We start with a 72-residue minibinder that lays two helices and its N-terminal loop against GTP cyclohydrolase 1. Every structure here is a model, and every gain, loss or tie is a computed estimate rather than a measurement.

The target: MNDLFKQILEAIGENPQREGLLKTPERAATSLMELTEGYRMDIKDILNGAIFSAEATDMVVVKAIDYYSLCEHHLLPFFGQCHIAYLPQGKILGLSKFARIVDMFAKRLQVQENLTQHIAECIMAHTNARGVAVSMTGEHLCMQMRGARNHNASMTTSCMLGAFKDNMEFRAEFYDQIKA

The starting design: EPGSSPEWKKAMVQPLDLGVLLLAAAAKEAEIKNESEEIKKERRADLKGFIRVARKVLKRFGISISKVPMLQ

A model of the two together, with the target as the first chain:
């Protein structure tokens, strides 16, 4: 990876050996590998030992999970918060694992709509939940950089699965809790 | 509002630094390939706009601009 960023500097007519750029290829390579860490994460490793038997069936809400990601179109960042709810049916997921699931999907080249859906589907598949709800807010620097009207723009995406898709009262309760 | 942890703030430095590098590279490539004036202007405007927004993000989250070498 370092040689690729060195070639980028050469291709644009820079001298990669000048003092200001000596560390740039290594720094850029490290950054891209860390920002794409999600491709090398395995859901089985995240969930190992963190799914518990439980009789509770009432909604569980995990709110305000910070995230950052890269837009697949420009490799420019978007960031914000992720809110998750599910209706347990025999199993619950350890609290610390929600942020790691979000990171697994967010640390990739992404589209916010797909990111929201992937998180929801992952939780639904691995918790046997009656329903899952995910809501994400994202500030996209590729949008904000391109004009005064986009300066403060943000995007909200949601994915409602199972009982959340079918029952407006569950959706309303979810939105109520994430507002608090 | 995002950015509640020092680790998240440190992590945000990386995508900003990388974004400036990539947009600078794109602008320079358009000059080298002698793309249309419209494309050249677009690439330069993207770089300038991103630098402005990156500085706003740094100020908003209290991150020193010295942490982002490409903005130096």

The binder's first helix runs past the target's Tyr68, Pro77 and Leu35 toward Phe5 and Ile12. Its second helix covers Leu141 and Met145, with salt bridges to Glu139 and Arg146. Both helices and the loop meet at the target's Phe79. Each mutant is compared with the template, meaning the best design so far.

We begin with F50Q, in the second helix, where Phe50 rests on the target's Leu76, Pro77, Leu141 and Met145. Incorporating F50Q is predicted to reduce affinity sharply. The mutant has no reliable placement on the target, probably because a polar amide is a poor substitute for a ring in so greasy a patch.

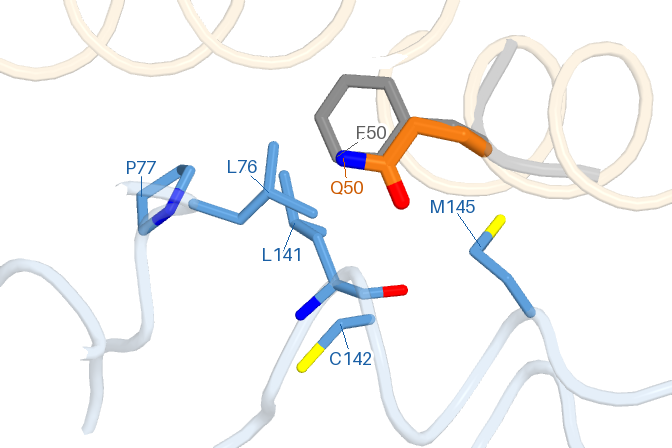
F50Q, with the old side chain in gray, the new one in orange, and target residues including Leu76, Pro77, Leu141 and Met145 in blue. Here and below, any dashes link polar atoms that lie close in one sampled model; the text counts only contacts that most of the models share.

L23Y changes a first-helix leucine that touches the target's Leu76. The computed outcome is a greatly destabilized complex. No trustworthy arrangement emerges, which suggests that tyrosine's longer, hydroxyl-tipped ring does not fit where leucine does.

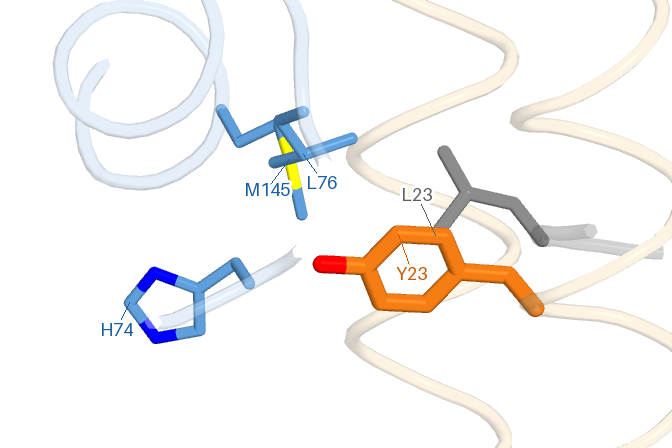
L23Y beside the target's His74, Leu76 and Met145.

Now look at V57M, where the second helix's Val57 lies against the target's Phe79 and Leu141. The predicted call is reduced binding. Met57 keeps Phe79 but misses Leu141, as does the binder's Val53, and its Ser4 loses hydrogen bonds to the target's Asp66. The longer chain may nudge the binder out of place.

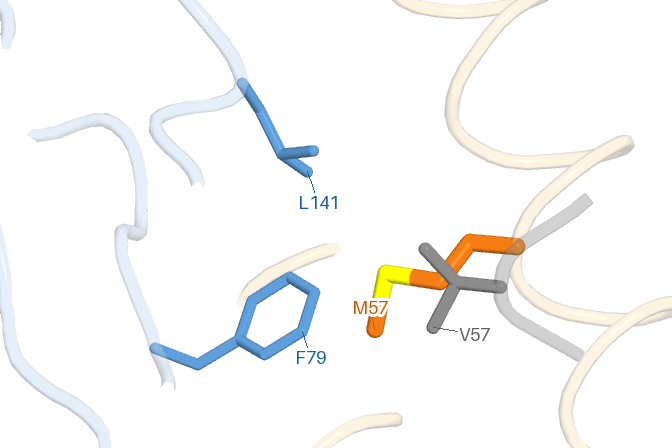
V57M with the target's Phe79 and Leu141.

Back in the first helix, Ala11 sits against the target's Tyr68. When A11I is introduced into the template, modelled binding declines steeply. The binder finds no convincing seat, perhaps because the helix passes too close to that ring to admit a branched side chain.

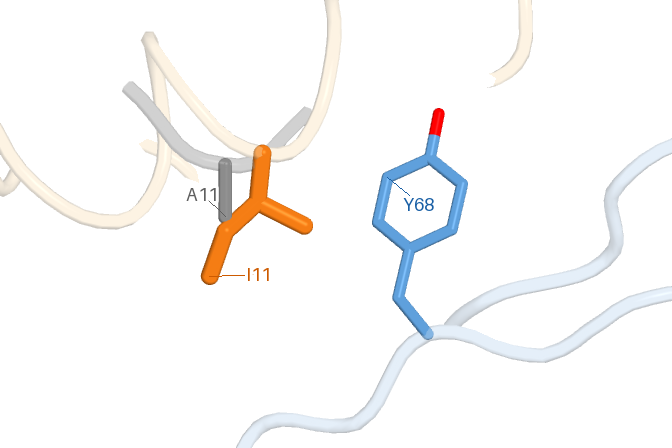
A11I next to the target's Tyr68.

R60K alters the second-helix arginine that forms a salt bridge with the target's Glu139. Here the swap lowers predicted binding drastically. The complex cannot be modelled with confidence even though the charge is preserved, so arginine's reach or its broad hydrogen-bonding head may be what counts.

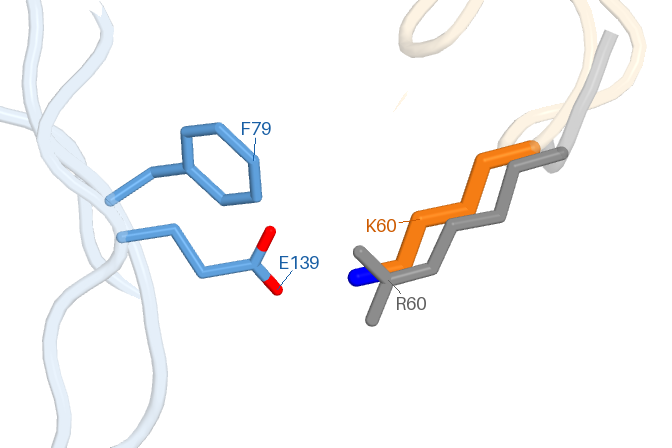
R60K with the target's Phe79 and Glu139.

F50V returns us to the ring lying on the target's Leu76, Pro77, Leu141 and Met145. Incorporating it is expected to cost a great deal of affinity. The binder's position becomes uncertain. Valine is hydrophobic, but presumably too short to span this patch.

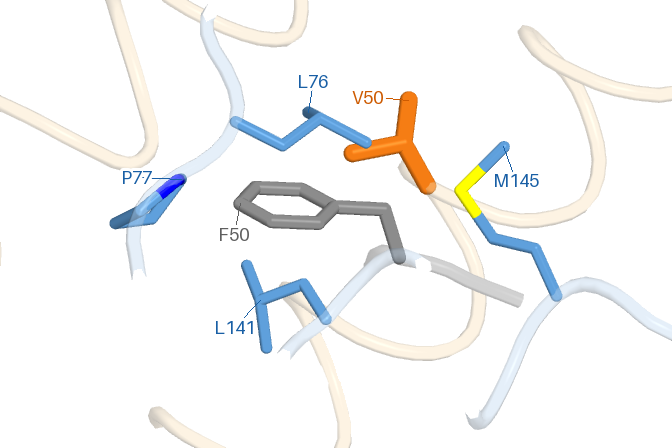
F50V among the target's Leu76, Pro77, Leu141 and Met145.

With M12W we change a first-helix methionine that contacts the target's Tyr68 and Phe79. The predicted outcome is severe destabilization of the complex. No dependable docking remains, and I would infer that a flexible chain fits between those rings where a rigid indole cannot.

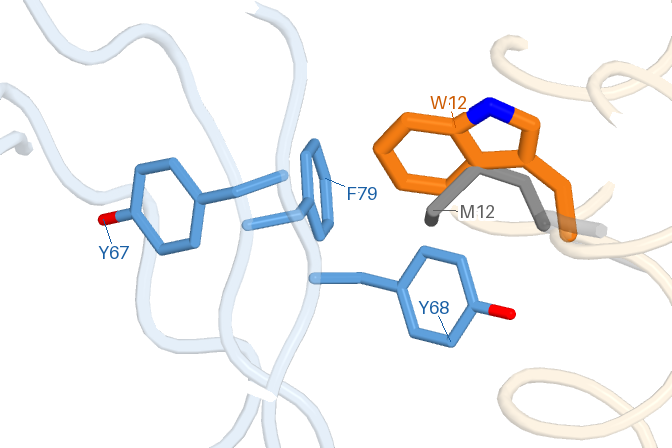
M12W near the target's Tyr67, Tyr68 and Phe79.

Consider F50W, again replacing the phenylalanine that meets the target's Leu76, Pro77, Leu141 and Met145. The prediction is much weaker binding. This mutant also lacks a credible bound structure. Taken with glutamine and valine, it suggests that the site selects for size and shape as well as hydrophobicity.

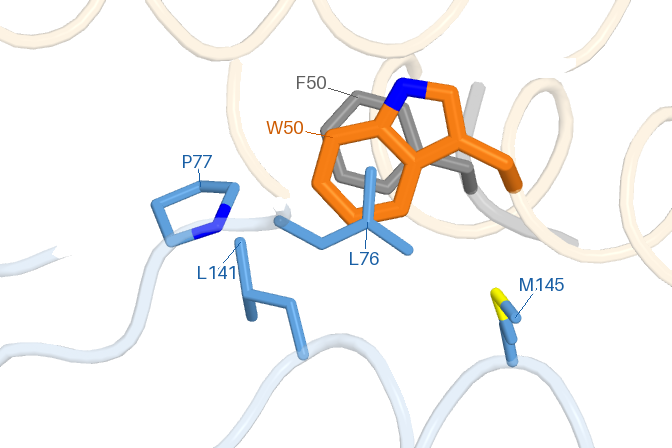
F50W against the target's Leu76, Pro77, Leu141 and Met145.

E35L falls in the loop between the binder's helices, where Glu35 makes no lasting contact with the target. When it enters the template, predicted binding improves. The new leucine has no steady partner on the target either, so the contacts do not explain the gain. We carry E35L forward.

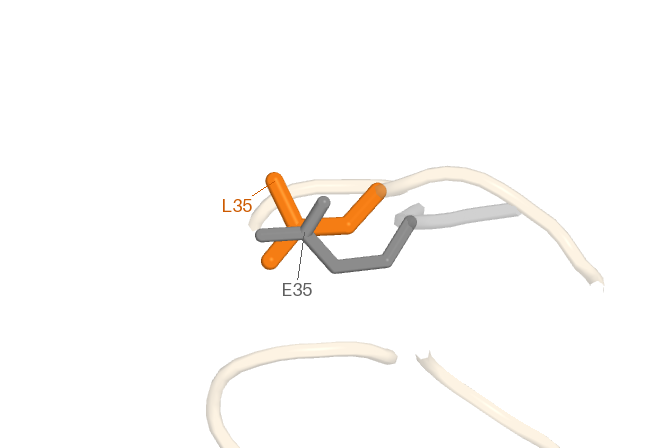
E35L, with no target residue close enough to be drawn.

R60A removes most of the side chain that pairs with the target's Glu139. Here the swap lowers computed binding heavily. The model settles on no clear complex. Alanine cannot make the salt bridge, and since lysine fares poorly too, the need seems to be for arginine specifically.

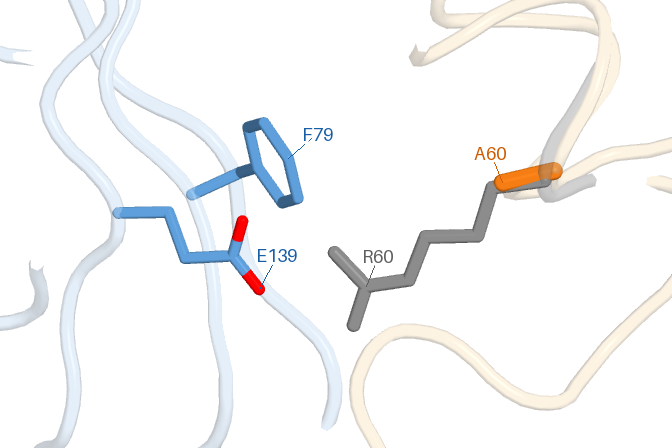
R60A beside the target's Phe79 and Glu139.

I32T lies at the end of the first helix, where Ile32, in the current template, only grazes the target's Ala11. Incorporating I32T is predicted to boost affinity. Thr32 nestles against the target's Ile12 and hydrogen-bonds to its backbone, while the binder's Leu18 picks up the target's Ala28 and its Lys28 pairs with the target's Glu14. The hydroxyl plausibly fastens this end of the helix. The template now carries I32T/E35L.

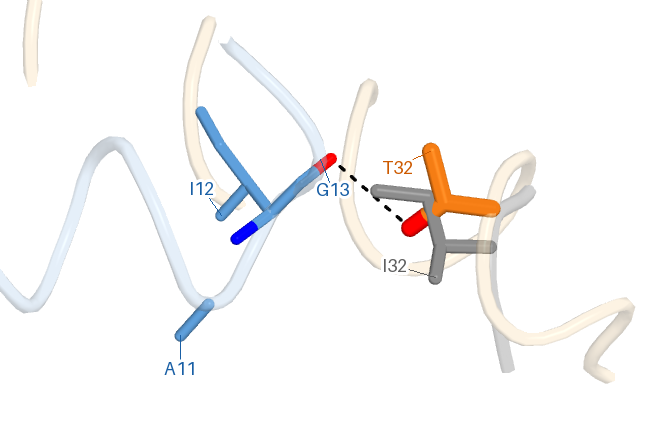
I32T with the target's Ala11, Ile12 and Gly13, the old binder overlaid on the new pose.

K56R concerns a second-helix lysine that just brushes the target's His151. The computed outcome leaves the complex essentially unchanged. Arg56 does lie against His151, but extra contact at what is probably the rim seems to add little. The template keeps its lysine.

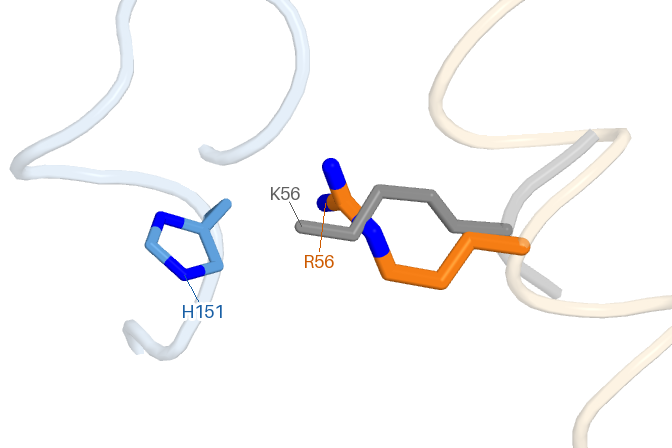
K56R next to the target's His151.

Turn to E1L, at the binder's N-terminus, where the backbone of Glu1 hydrogen-bonds to the target's Gln81. The predicted call is a loss of binding. Leu1 makes no stable contact, the binder's Pro2 leaves the target's Phe79 and Gly80, and its Ser4 loses a backbone bond to Asp66. The side chain apparently influences how the whole loop lies, even though its own residue attaches through the backbone.

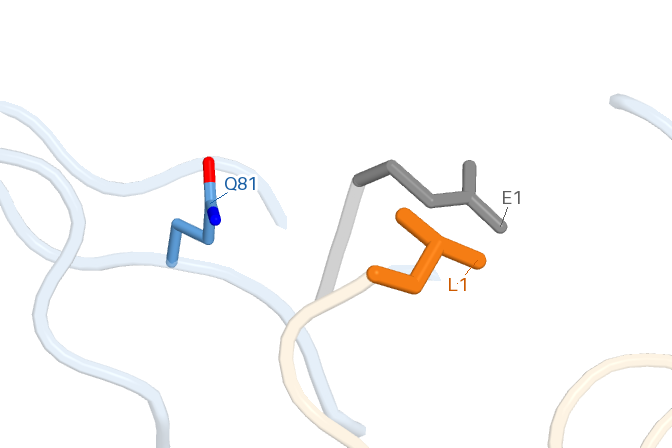
E1L near the target's Gln81.

W8K replaces a first-helix tryptophan that covers the target's Asp66, Tyr67, Tyr68 and Phe79 and hydrogen-bonds to the backbone of Tyr67. When it is introduced, modelled binding declines. Lys8 forms a salt bridge with Asp66, and the binder's Lys10 gains one with the target's Glu34, but the aromatic packing goes and the binder's Glu1 and Pro2 lose contacts. Exposed charge pairs likely cannot repay the loss of a broad ring.

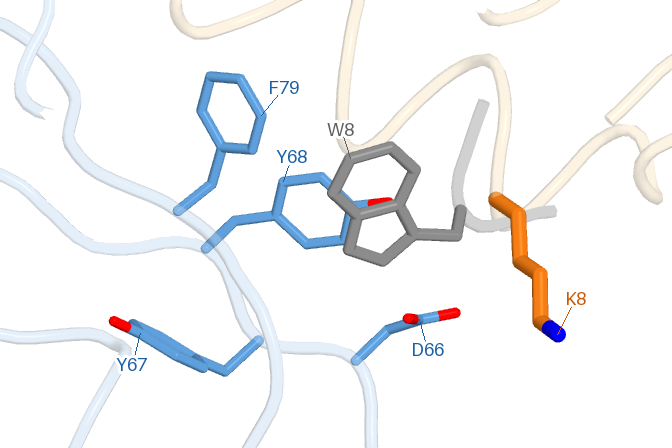
W8K with the target's Asp66, Tyr67, Tyr68 and Phe79.

Q14A shortens a first-helix glutamine that touches the target's Ser31 and Glu34 and hydrogen-bonds to the latter. Here the swap lowers predicted binding. Ala14 retains only Ser31, and the binder's Leu18 slips off the target's Ala28. The amide's reach to Glu34 probably helps to seat the helix.

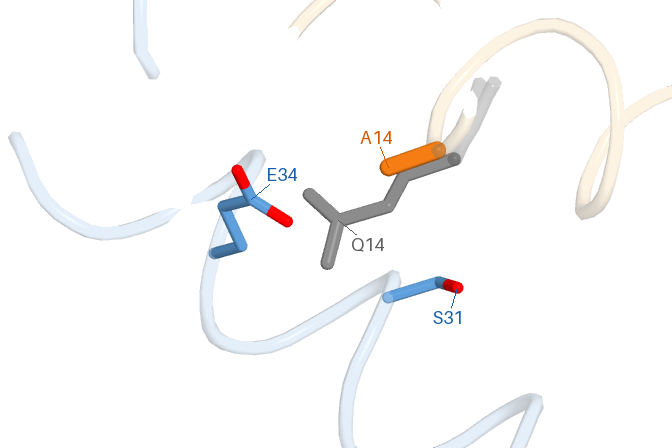
Q14A beside the target's Ser31 and Glu34.

P15L changes a proline within the first helix that rests on the target's Leu35 and Pro77. Incorporating P15L is expected to increase affinity. Leu15 keeps both partners and extends to Tyr68 and Leu70. The binder's Lys10 gains the target's Glu34 and its Gln14 gains Leu35, although its Ser4 and Trp8 give up contacts with Asp66 and its Met12 leaves Tyr68. Leucine probably fills this hydrophobic hollow more fully, and it may also regularize the helix by restoring a backbone hydrogen-bond donor. This swap joins the template.

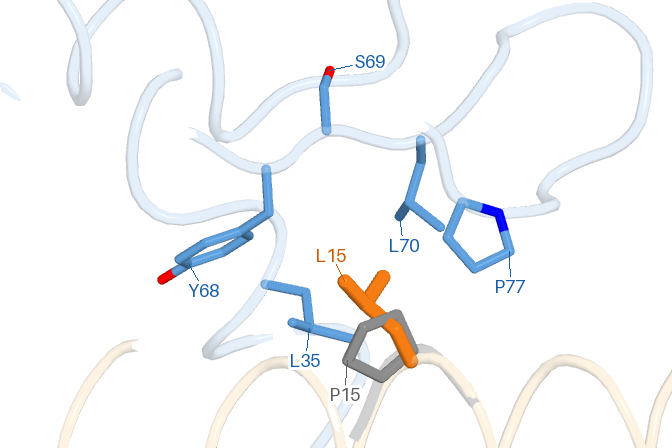
P15L among the target's Leu35, Tyr68, Ser69, Leu70 and Pro77.

The best design overall is therefore P15L/I32T/E35L. It has a confidently modelled interface and is predicted to bind far better than the starting design.

Its sequence: EPGSSPEWKKAMVQLLDLGVLLLAAAAKEAETKNLSEEIKKERRADLKGFIRVARKVLKRFGISISKVPMLQ

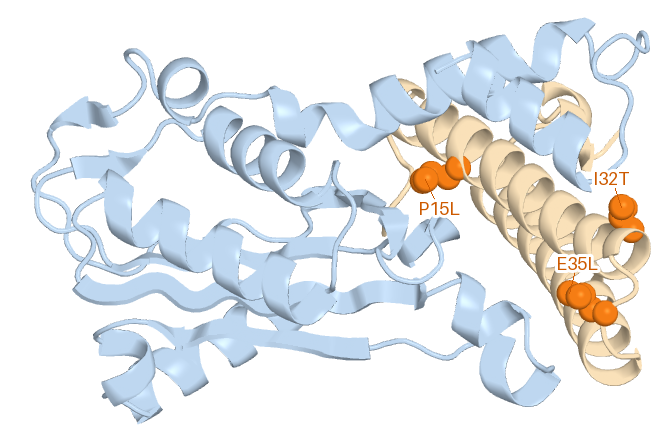
The final complex, with the target in pale blue, the binder in pale orange and the side chains that differ from the start as orange spheres.

So what does this target want? The predictions favor a closely fitted hydrophobic core. On the binder's second helix, that means phenylalanine at 50, over the target's Pro77, Leu141 and Met145, and a compact valine at 57 by Phe79. On the first helix, it means tryptophan at 8, a small alanine at 11 and a flexible methionine at 12 around the target's Tyr68 and Phe79, with leucine at 15 reaching Leu70 and leucine at 23 on Leu76.

Around that core, the models favor particular polar partners: the binder's Arg60 for the target's Glu139, Gln14 for Glu34, and Thr32 for the backbone of Ile12. They also prefer glutamate to leucine at position 1 and, for reasons the contacts do not reveal, leucine at 35. Position 56 takes lysine or arginine about equally well.

The predictions argue against adding bulk at 11, 12, 23 or 57, making position 50 larger, smaller or polar, trading the ring at 8 for a charge, and shortening Gln14 or Arg60, even when the latter keeps its charge. The one enlargement in the core that they reward is at 15, where the target appears to have hydrophobic surface left to cover.